# Substitutions in a minibinder against phasin

The target is phasin from *Enterovirga rhinocerotis*.

Target sequence: MRVEAPISPEVRDVAEKNVEQAREAYGRYITATQKMLDTLDDASRQVWSGAKDVNMRVLSFAEANAQAGFDYAGRLVQAKTTTEFAAIQQDYLRQATERLVRQIGEMNDLAREAARDIVEKAKPKG

Starting binder sequence: DDDEERDIEEIERAEDYFRAFASFLKAYFEYLEDLLKDVDDDDVSDIVDEVRDSLDDFESSAERVFKALKRLVR

Here is the predicted structure of the unmutated complex.
Amino acid sequence: MRVEAPISPEVRDVAEKNVEQAREAYGRYITATQKMLDTLDDASRQVWSGAKDVNMRVLSFAEANAQAGFDYAGRLVQAKTTTEFAAIQQDYLRQATERLVRQIGEMNDLAREAARDIVEKAKPKG
Amino acid sequence: DDDEERDIEEIERAEDYFRAFASFLKAYFEYLEDLLKDVDDDDVSDIVDEVRDSLDDFESSAERVFKALKRLVR
């Protein structure tokens, strides 16, 4: 990053505005998605039975990923030196990788639990 | 200048992660929308439209952030 670039203040202002717009739009996405989950829950659908916990976990993953992204973008916009820029990018990529691996592992665990429940419920009485 | 080229490449890598995340949000929305198609609720159409609109706004704003970040390192 060239910290002495004459257009950096203007570009920084545009970046900050769009980070806030992205944060606001993501908040709307989360709120509306929660309403979808509430609607499914209120309908008391048998097809929804047992899926609520999985869907709540997916939403929490999405929130964690977005919070990390907003933190990354906000820190990059405020960076004044090439060293700061590089450190912020490295930290984000490391954390994103670690978070993704963790989230995949949790989804695999949930899928195993769901498959086990299906097998147990399919067993005949007796 | 060499640092500039490396910085742009790293921003583009983060942009690729963002695109994967946005694709996931869209797939998840489509999954929930499919579950809702059999639910008889007057508010479903408005809720689905708001999810779609907010996701479009999110993608547009985020794309502008990455564009601006690439300009910051030039």

Every structure and binding effect described here is a computational prediction, not a measurement.

## Trial 1: R13→K

R13→K appears inconsequential for predicted binding. In the binder's first helix, R13 rests against target L93, whereas lysine finds no lasting partner. Since that contact disappears at no evident cost, it probably contributes little. The starting design remains the parent sequence, the one on which the next trial builds.

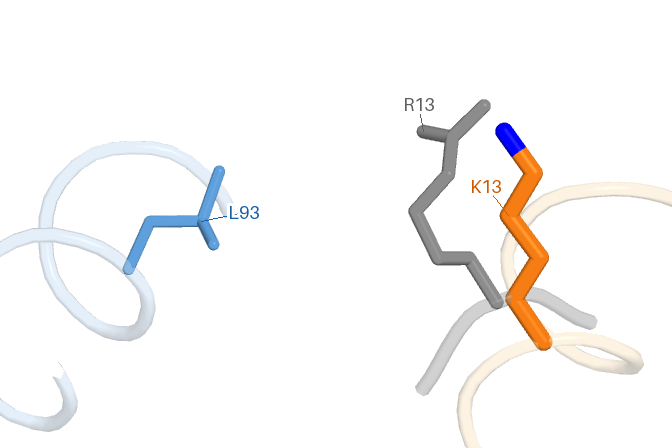
R13→K, with the old side chain in gray, the new one in orange and target L93 in blue. Here and below, any dashes link polar atoms that lie close in one sampled model; some don't hold up in repeat predictions, and the text doesn't count them.

## Trial 2: E33→F

The binder receives E33→F, and the predicted outcome is a decline in binding. E33, in the first helix, only grazes target M36, while phenylalanine settles against it. Other contacts rearrange: binder F21 trades target Y26 and A66 for F61, and binder I11 leaves target F85. The added hydrophobic contact may not repay this disturbance, and E33 stays.

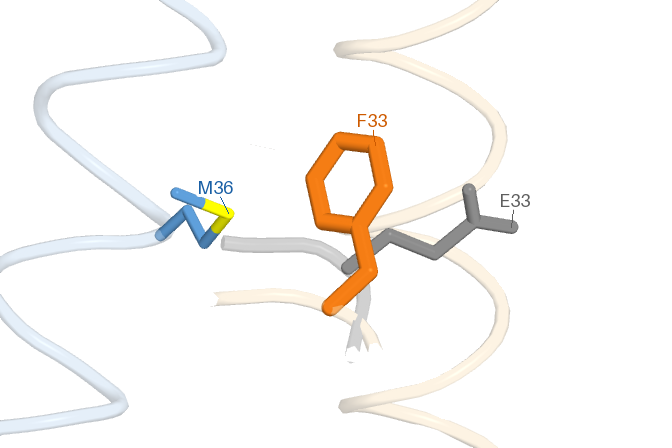
E33→F beside target M36.

## Trial 3: R64→N

Compared with the parent sequence, R64→N is predicted to preserve affinity. R64, in the binder's second helix, lies against target N18. Asparagine keeps that contact and adds a hydrogen bond. Polar groups must give up bonds to water in order to pair, which may explain why nothing is gained. The substitution is not kept.

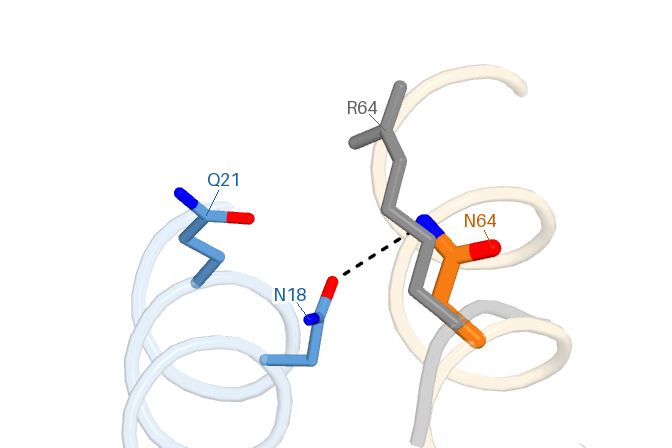
R64→N with target N18 and Q21.

## Trial 4: D7→V

D7→V appears neutral for computed binding. In the first helix, D7 sits at the fringe of target M1, F85 and Q89. Valine meets the F85 ring and forms a backbone hydrogen bond with Q89. A nonpolar side chain suits an aromatic neighbor, but these contacts bring no clear benefit, and the parent sequence keeps D7.

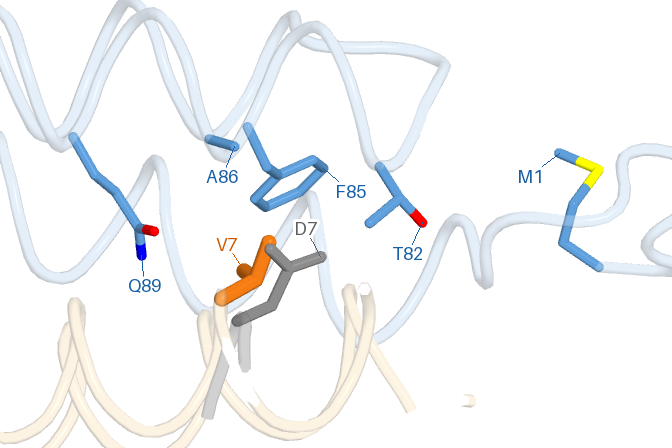
D7→V among target residues including M1, F85 and Q89.

## Trial 5: L69→P

The substitution L69→P is made, and predicted binding declines steeply. Binder L69 contacts target L76, while proline holds no stable contact. The whole binder shifts, separating its A14 from target Y72 and its A68 from target A15. Proline lacks the backbone amide hydrogen that a helix uses, so it may distort the second helix as well as remove a hydrophobic contact. L69 is retained.

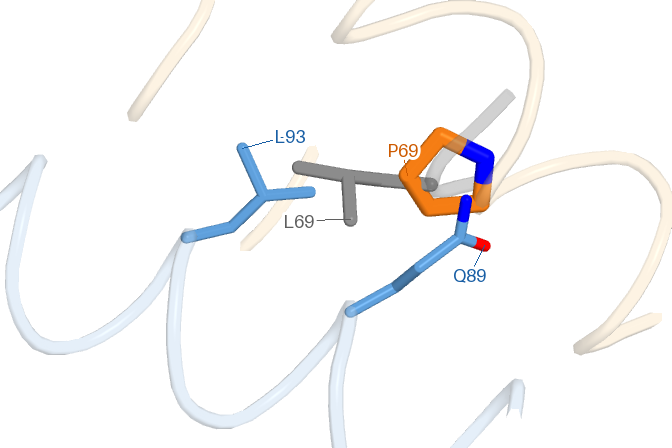
L69→P, with the old binder overlaid on the new pose and target Q89 and L93 drawn.

## Trial 6: F24→T

Relative to the parent sequence, F24→T is predicted to reduce affinity. F24 reaches from the first helix to target V58, but threonine makes no consistent contact. Binder Y28 also loses target V58, and binder A14 loses target Y72. A small polar side chain probably cannot cover this nonpolar patch as the ring does. F24 stays.

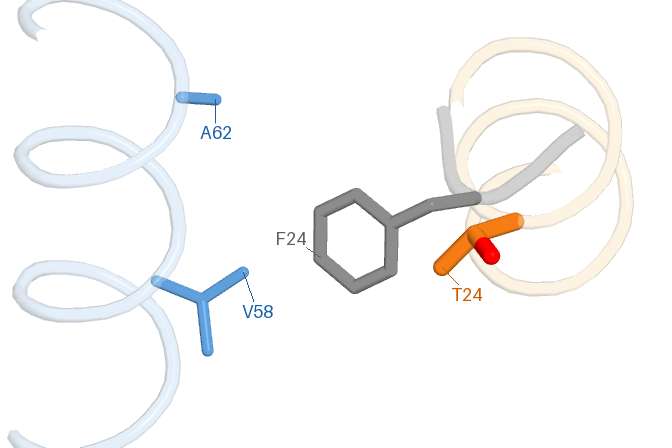
F24→T with target V58 and A62.

## Trial 7: R71→D

R71→D appears to make little difference to predicted binding. Near the end of the second helix, R71 leans on target V11. The shorter aspartate gives this up, while binder I11 gains a backbone hydrogen bond with target Q89. Tolerance of a charge reversal suggests that little depends on this arginine. The parent sequence is unchanged.

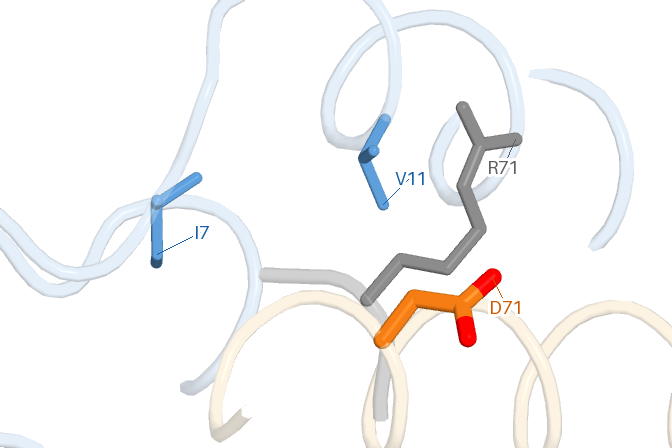
R71→D near target I7 and V11.

## Trial 8: A68→S

The binder receives A68→S, and the predicted outcome is improved binding. A68, in the second helix, sits against target A15. Serine preserves that fit and adds a hydrogen bond to target N18. Nearby, binder R64 gains hydrogen bonds with target N18 and Q21, although some packing along the first helix is lost.

Serine is barely larger than alanine, so it plausibly supplies a polar partner without crowding the site. A68→S enters the parent sequence.

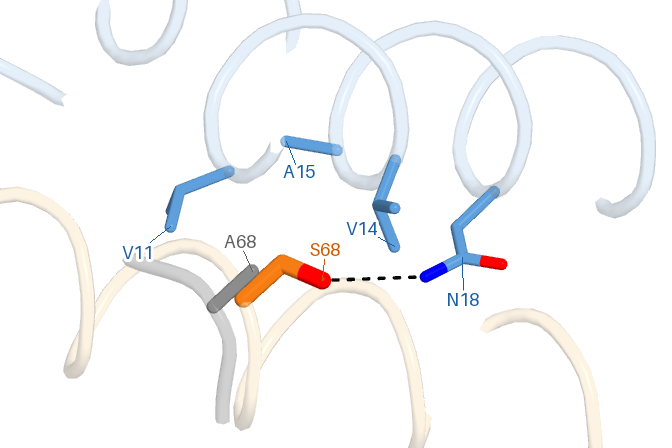
A68→S with target V11, V14, A15 and N18.

## Trial 9: A14→S

Against the new parent sequence, A14→S is predicted to lower affinity. In the first helix, A14 nestles against target Y72 and Y92. Serine hydrogen-bonds to Y72 but no longer contacts Y92. The chemical change is the same as at binder position 68, but here the neighbors are aromatic, and burying a hydroxyl may cost more than the bond returns. A14 stays.

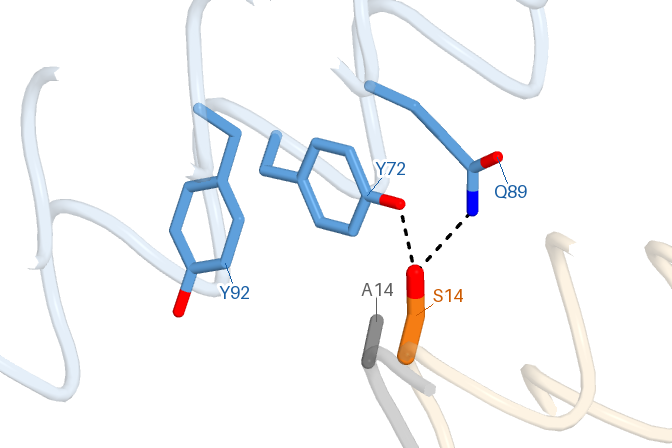
A14→S with target Y72, Q89 and Y92.

## Trial 10: L32→N

L32→N appears beneficial to predicted binding. L32, in the first helix, touches target M36 and L37, whereas asparagine touches M36 and L40. Binder V44 picks up target T39, and binder L35 parts from target W48, among other losses.

The contacts do not readily explain why a polar residue is favored among these nonpolar neighbors, since it shows no hydrogen bond to the target. L32→N is carried forward with A68→S.

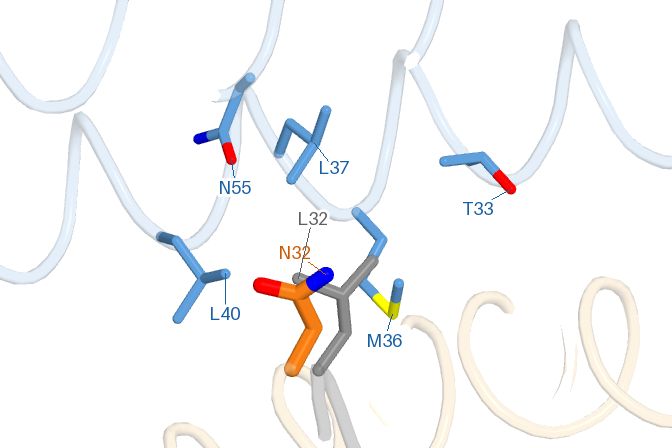
L32→N among target residues including M36, L37 and L40.

## Trial 11: Y28→L

With Y28→L, the computed outcome is a large decline in binding. From the first helix, Y28 both hydrogen-bonds to target N55 and lies against target V58. Leucine does neither, showing only a backbone hydrogen bond with target Y29. Distant contacts also go, including binder R71 with target V11. Tyrosine's long ring and polar tip seem to help seat the binder, and Y28 is retained.

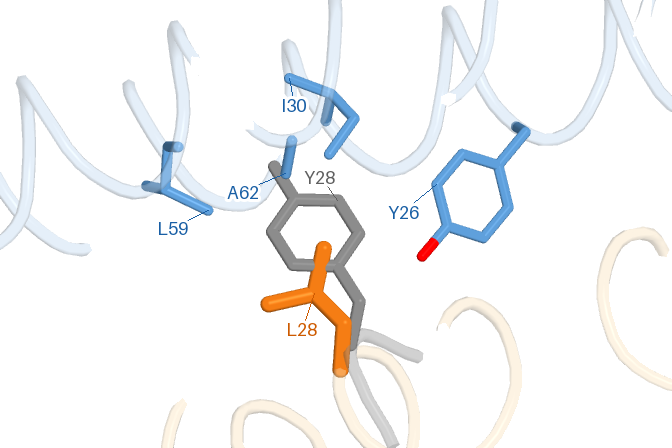
Y28→L, with the old binder overlaid on the new pose and target Y26, I30, L59 and A62 drawn.

## Trial 12: L35→W

Compared with the parent sequence, L35→W is predicted to reduce affinity sharply. L35, late in the first helix, contacts target L40. Tryptophan keeps L40 and reaches target loop residues V47 and W48. Elsewhere some contacts form, but binder V44 loses target T39 and binder L69 loses target A73. Accommodating the bulky ring may compromise the wider fit. The substitution is dropped.

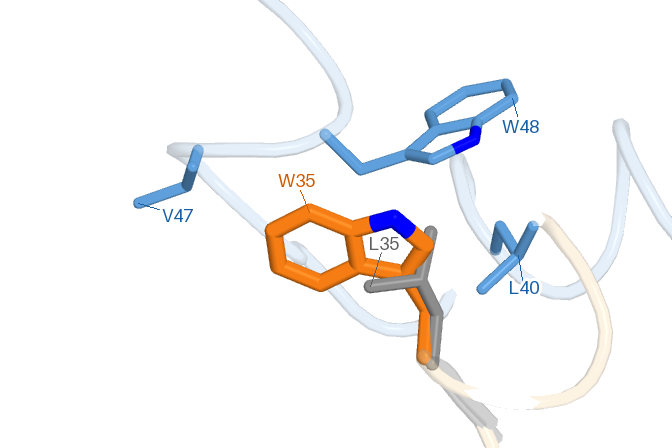
L35→W with target L40, V47 and W48.

## Trial 13: Y17→L

Y17→L appears favorable for modelled binding. Y17, in the first helix, contacts target L93 and A96 and hydrogen-bonds to T97. Leucine only skims those residues and target L100, while binder I11 regains target F85. The local contacts alone would not suggest an improvement; perhaps the smaller residue lets the helix settle better. Y17→L joins L32→N/A68→S in the parent sequence.

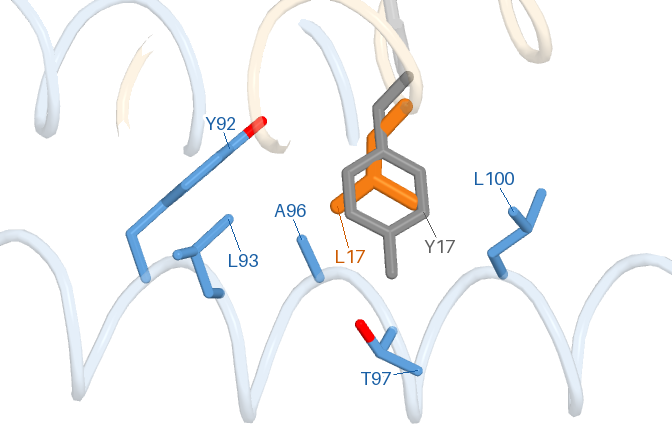
Y17→L with target Y92, L93, A96, T97 and L100.

## Trial 14: R13→W

The binder receives R13→W, and predicted binding falls substantially. In this parent sequence, R13 hardly reaches target L93. Tryptophan presses against target Y92 and L93, but binder E10 loses L93, and binder D7 and I11 lose their backbone hydrogen bonds with target Q89. Given that lysine is tolerated here, the likelier problem is the ring displacing its neighbors rather than the absence of arginine. R13 stays.

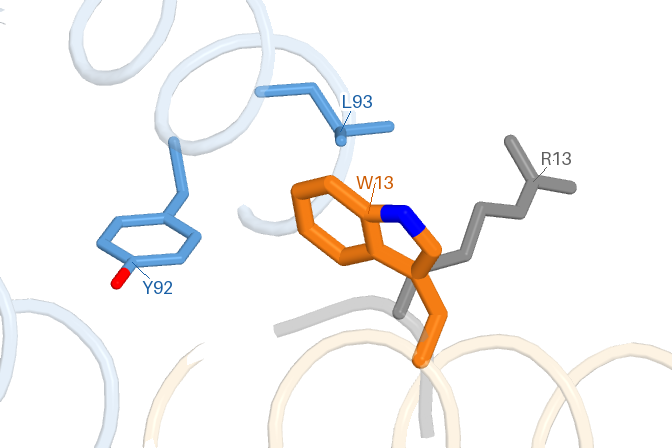
R13→W beside target Y92 and L93.

## Trial 15: E10→N

E10→N is predicted to leave affinity about where the parent sequence has it. At this first-helix position, both glutamate and asparagine lie against target Q89 and L93. Neither the negative charge nor the extra length seems necessary for that contact. The substitution is not adopted.

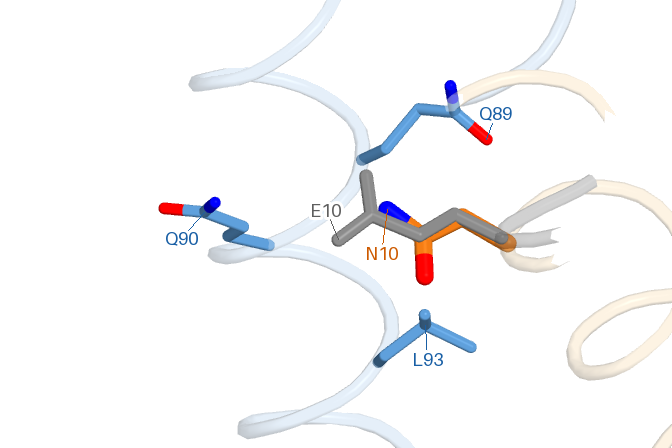
E10→N with target Q89, Q90 and L93.

## Trial 16: L69→Y

L69→Y appears strongly detrimental to predicted binding. Binder L69 now fits against target A73 and L76. Tyrosine retains both and hydrogen-bonds to the A73 backbone, yet in the binder's other helix, D7, E10 and A14 lose target F85, Q89 and Y72, respectively. The larger ring may wedge the surfaces apart. Together with the proline result, this suggests a site suited to leucine's size and shape, and L69 stays.

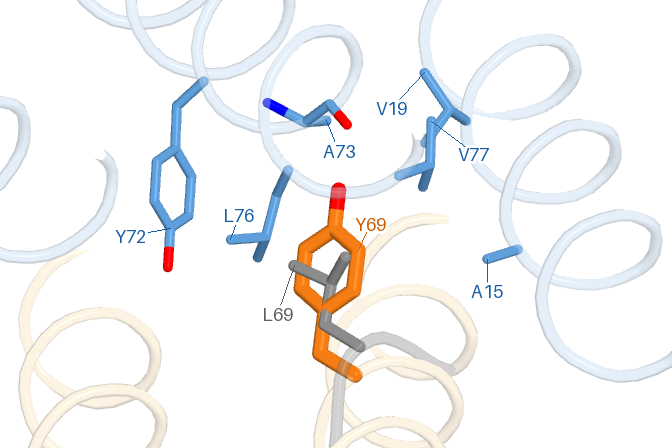
L69→Y among target residues including Y72, A73 and L76.

## Trial 17: V39→D

The substitution V39→D is made, with essentially no change in predicted binding. V39, in the loop between the binder's helices, only brushes target R45. Aspartate forms a salt bridge with it, while binder V44 loses target T39. A charge pair between loops may be worth little when water competes for both partners. The parent sequence keeps V39.

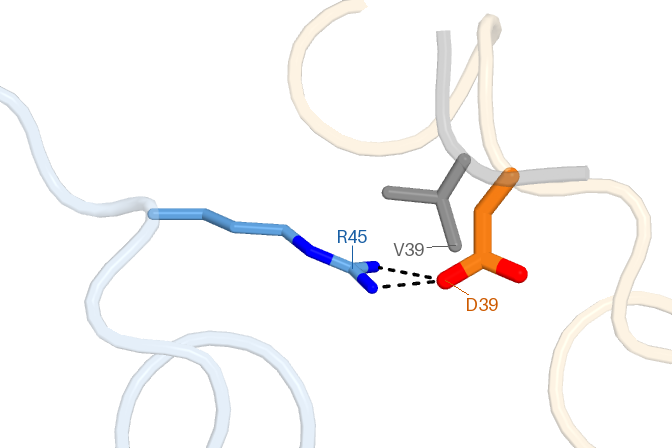
V39→D beside target R45.

## Trial 18: D38→E

Compared with the parent sequence, D38→E is predicted to weaken affinity greatly. Either acid at this loop position makes only glancing contact with target R45. Binder V44 loses target T39 and binder R71 loses target V11, while binder Y28 gains packing against target N55. These changes do not account well for so large an effect from one added methylene group. D38 is retained.

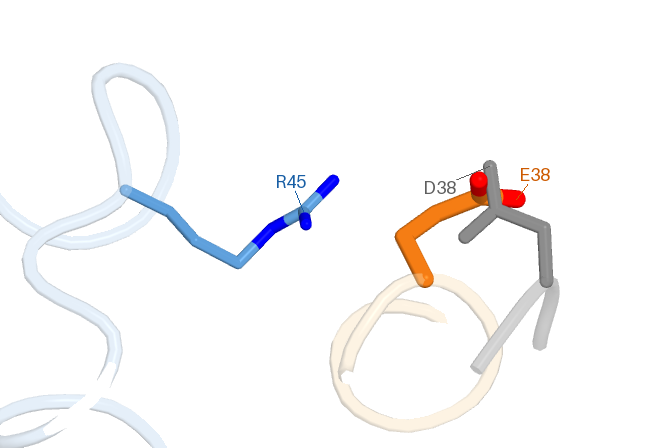
D38→E beside target R45.

## The final design

The best design carries Y17→L/L32→N/A68→S. It is predicted to bind far better than the starting design, and its interface is modelled with confidence.

Final binder sequence: DDDEERDIEEIERAEDLFRAFASFLKAYFEYNEDLLKDVDDDDVSDIVDEVRDSLDDFESSAERVFKSLKRLVR

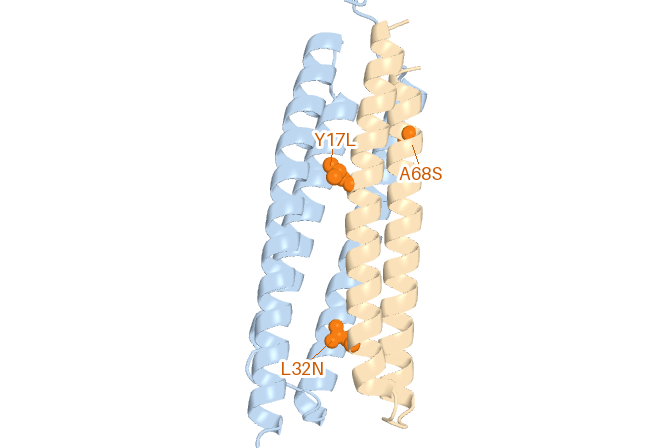
The final complex, with the target in pale blue, the binder in pale orange and the side chains of Y17→L/L32→N/A68→S as orange spheres.

## What this target wants from a binder

The predictions favor two helices presenting a long, mostly nonpolar face with well-placed polar groups. The strongest evidence supports tyrosine at binder position 28, reaching target N55 and V58, and leucine at 69, against target A73 and L76. Phenylalanine is preferred at 24, over target V58, as are alanine at 14, beside target Y72 and Y92, and leucine at 35, against target L40.

At binder position 68, the models favor a small hydrogen-bonding residue, serine, facing target A15 and N18. They also prefer leucine to tyrosine at 17 and asparagine to leucine at 32, for less evident reasons. Binder I47, V51 and F58 add nonpolar contacts, and binder E50 and D57 form salt bridges with target R28, though no trial tests these positions. Binder positions 7, 10, 39, 64 and 71 each tolerate the one alternative tried.

The predictions disfavor bulky aromatics at binder positions 13, 33, 35 and 69, proline at 69, serine at 14, removal of the rings at 24 and 28, and lengthening of D38 to glutamate. An extra local contact does not reliably improve predicted binding, so judge each substitution by how the whole interface responds.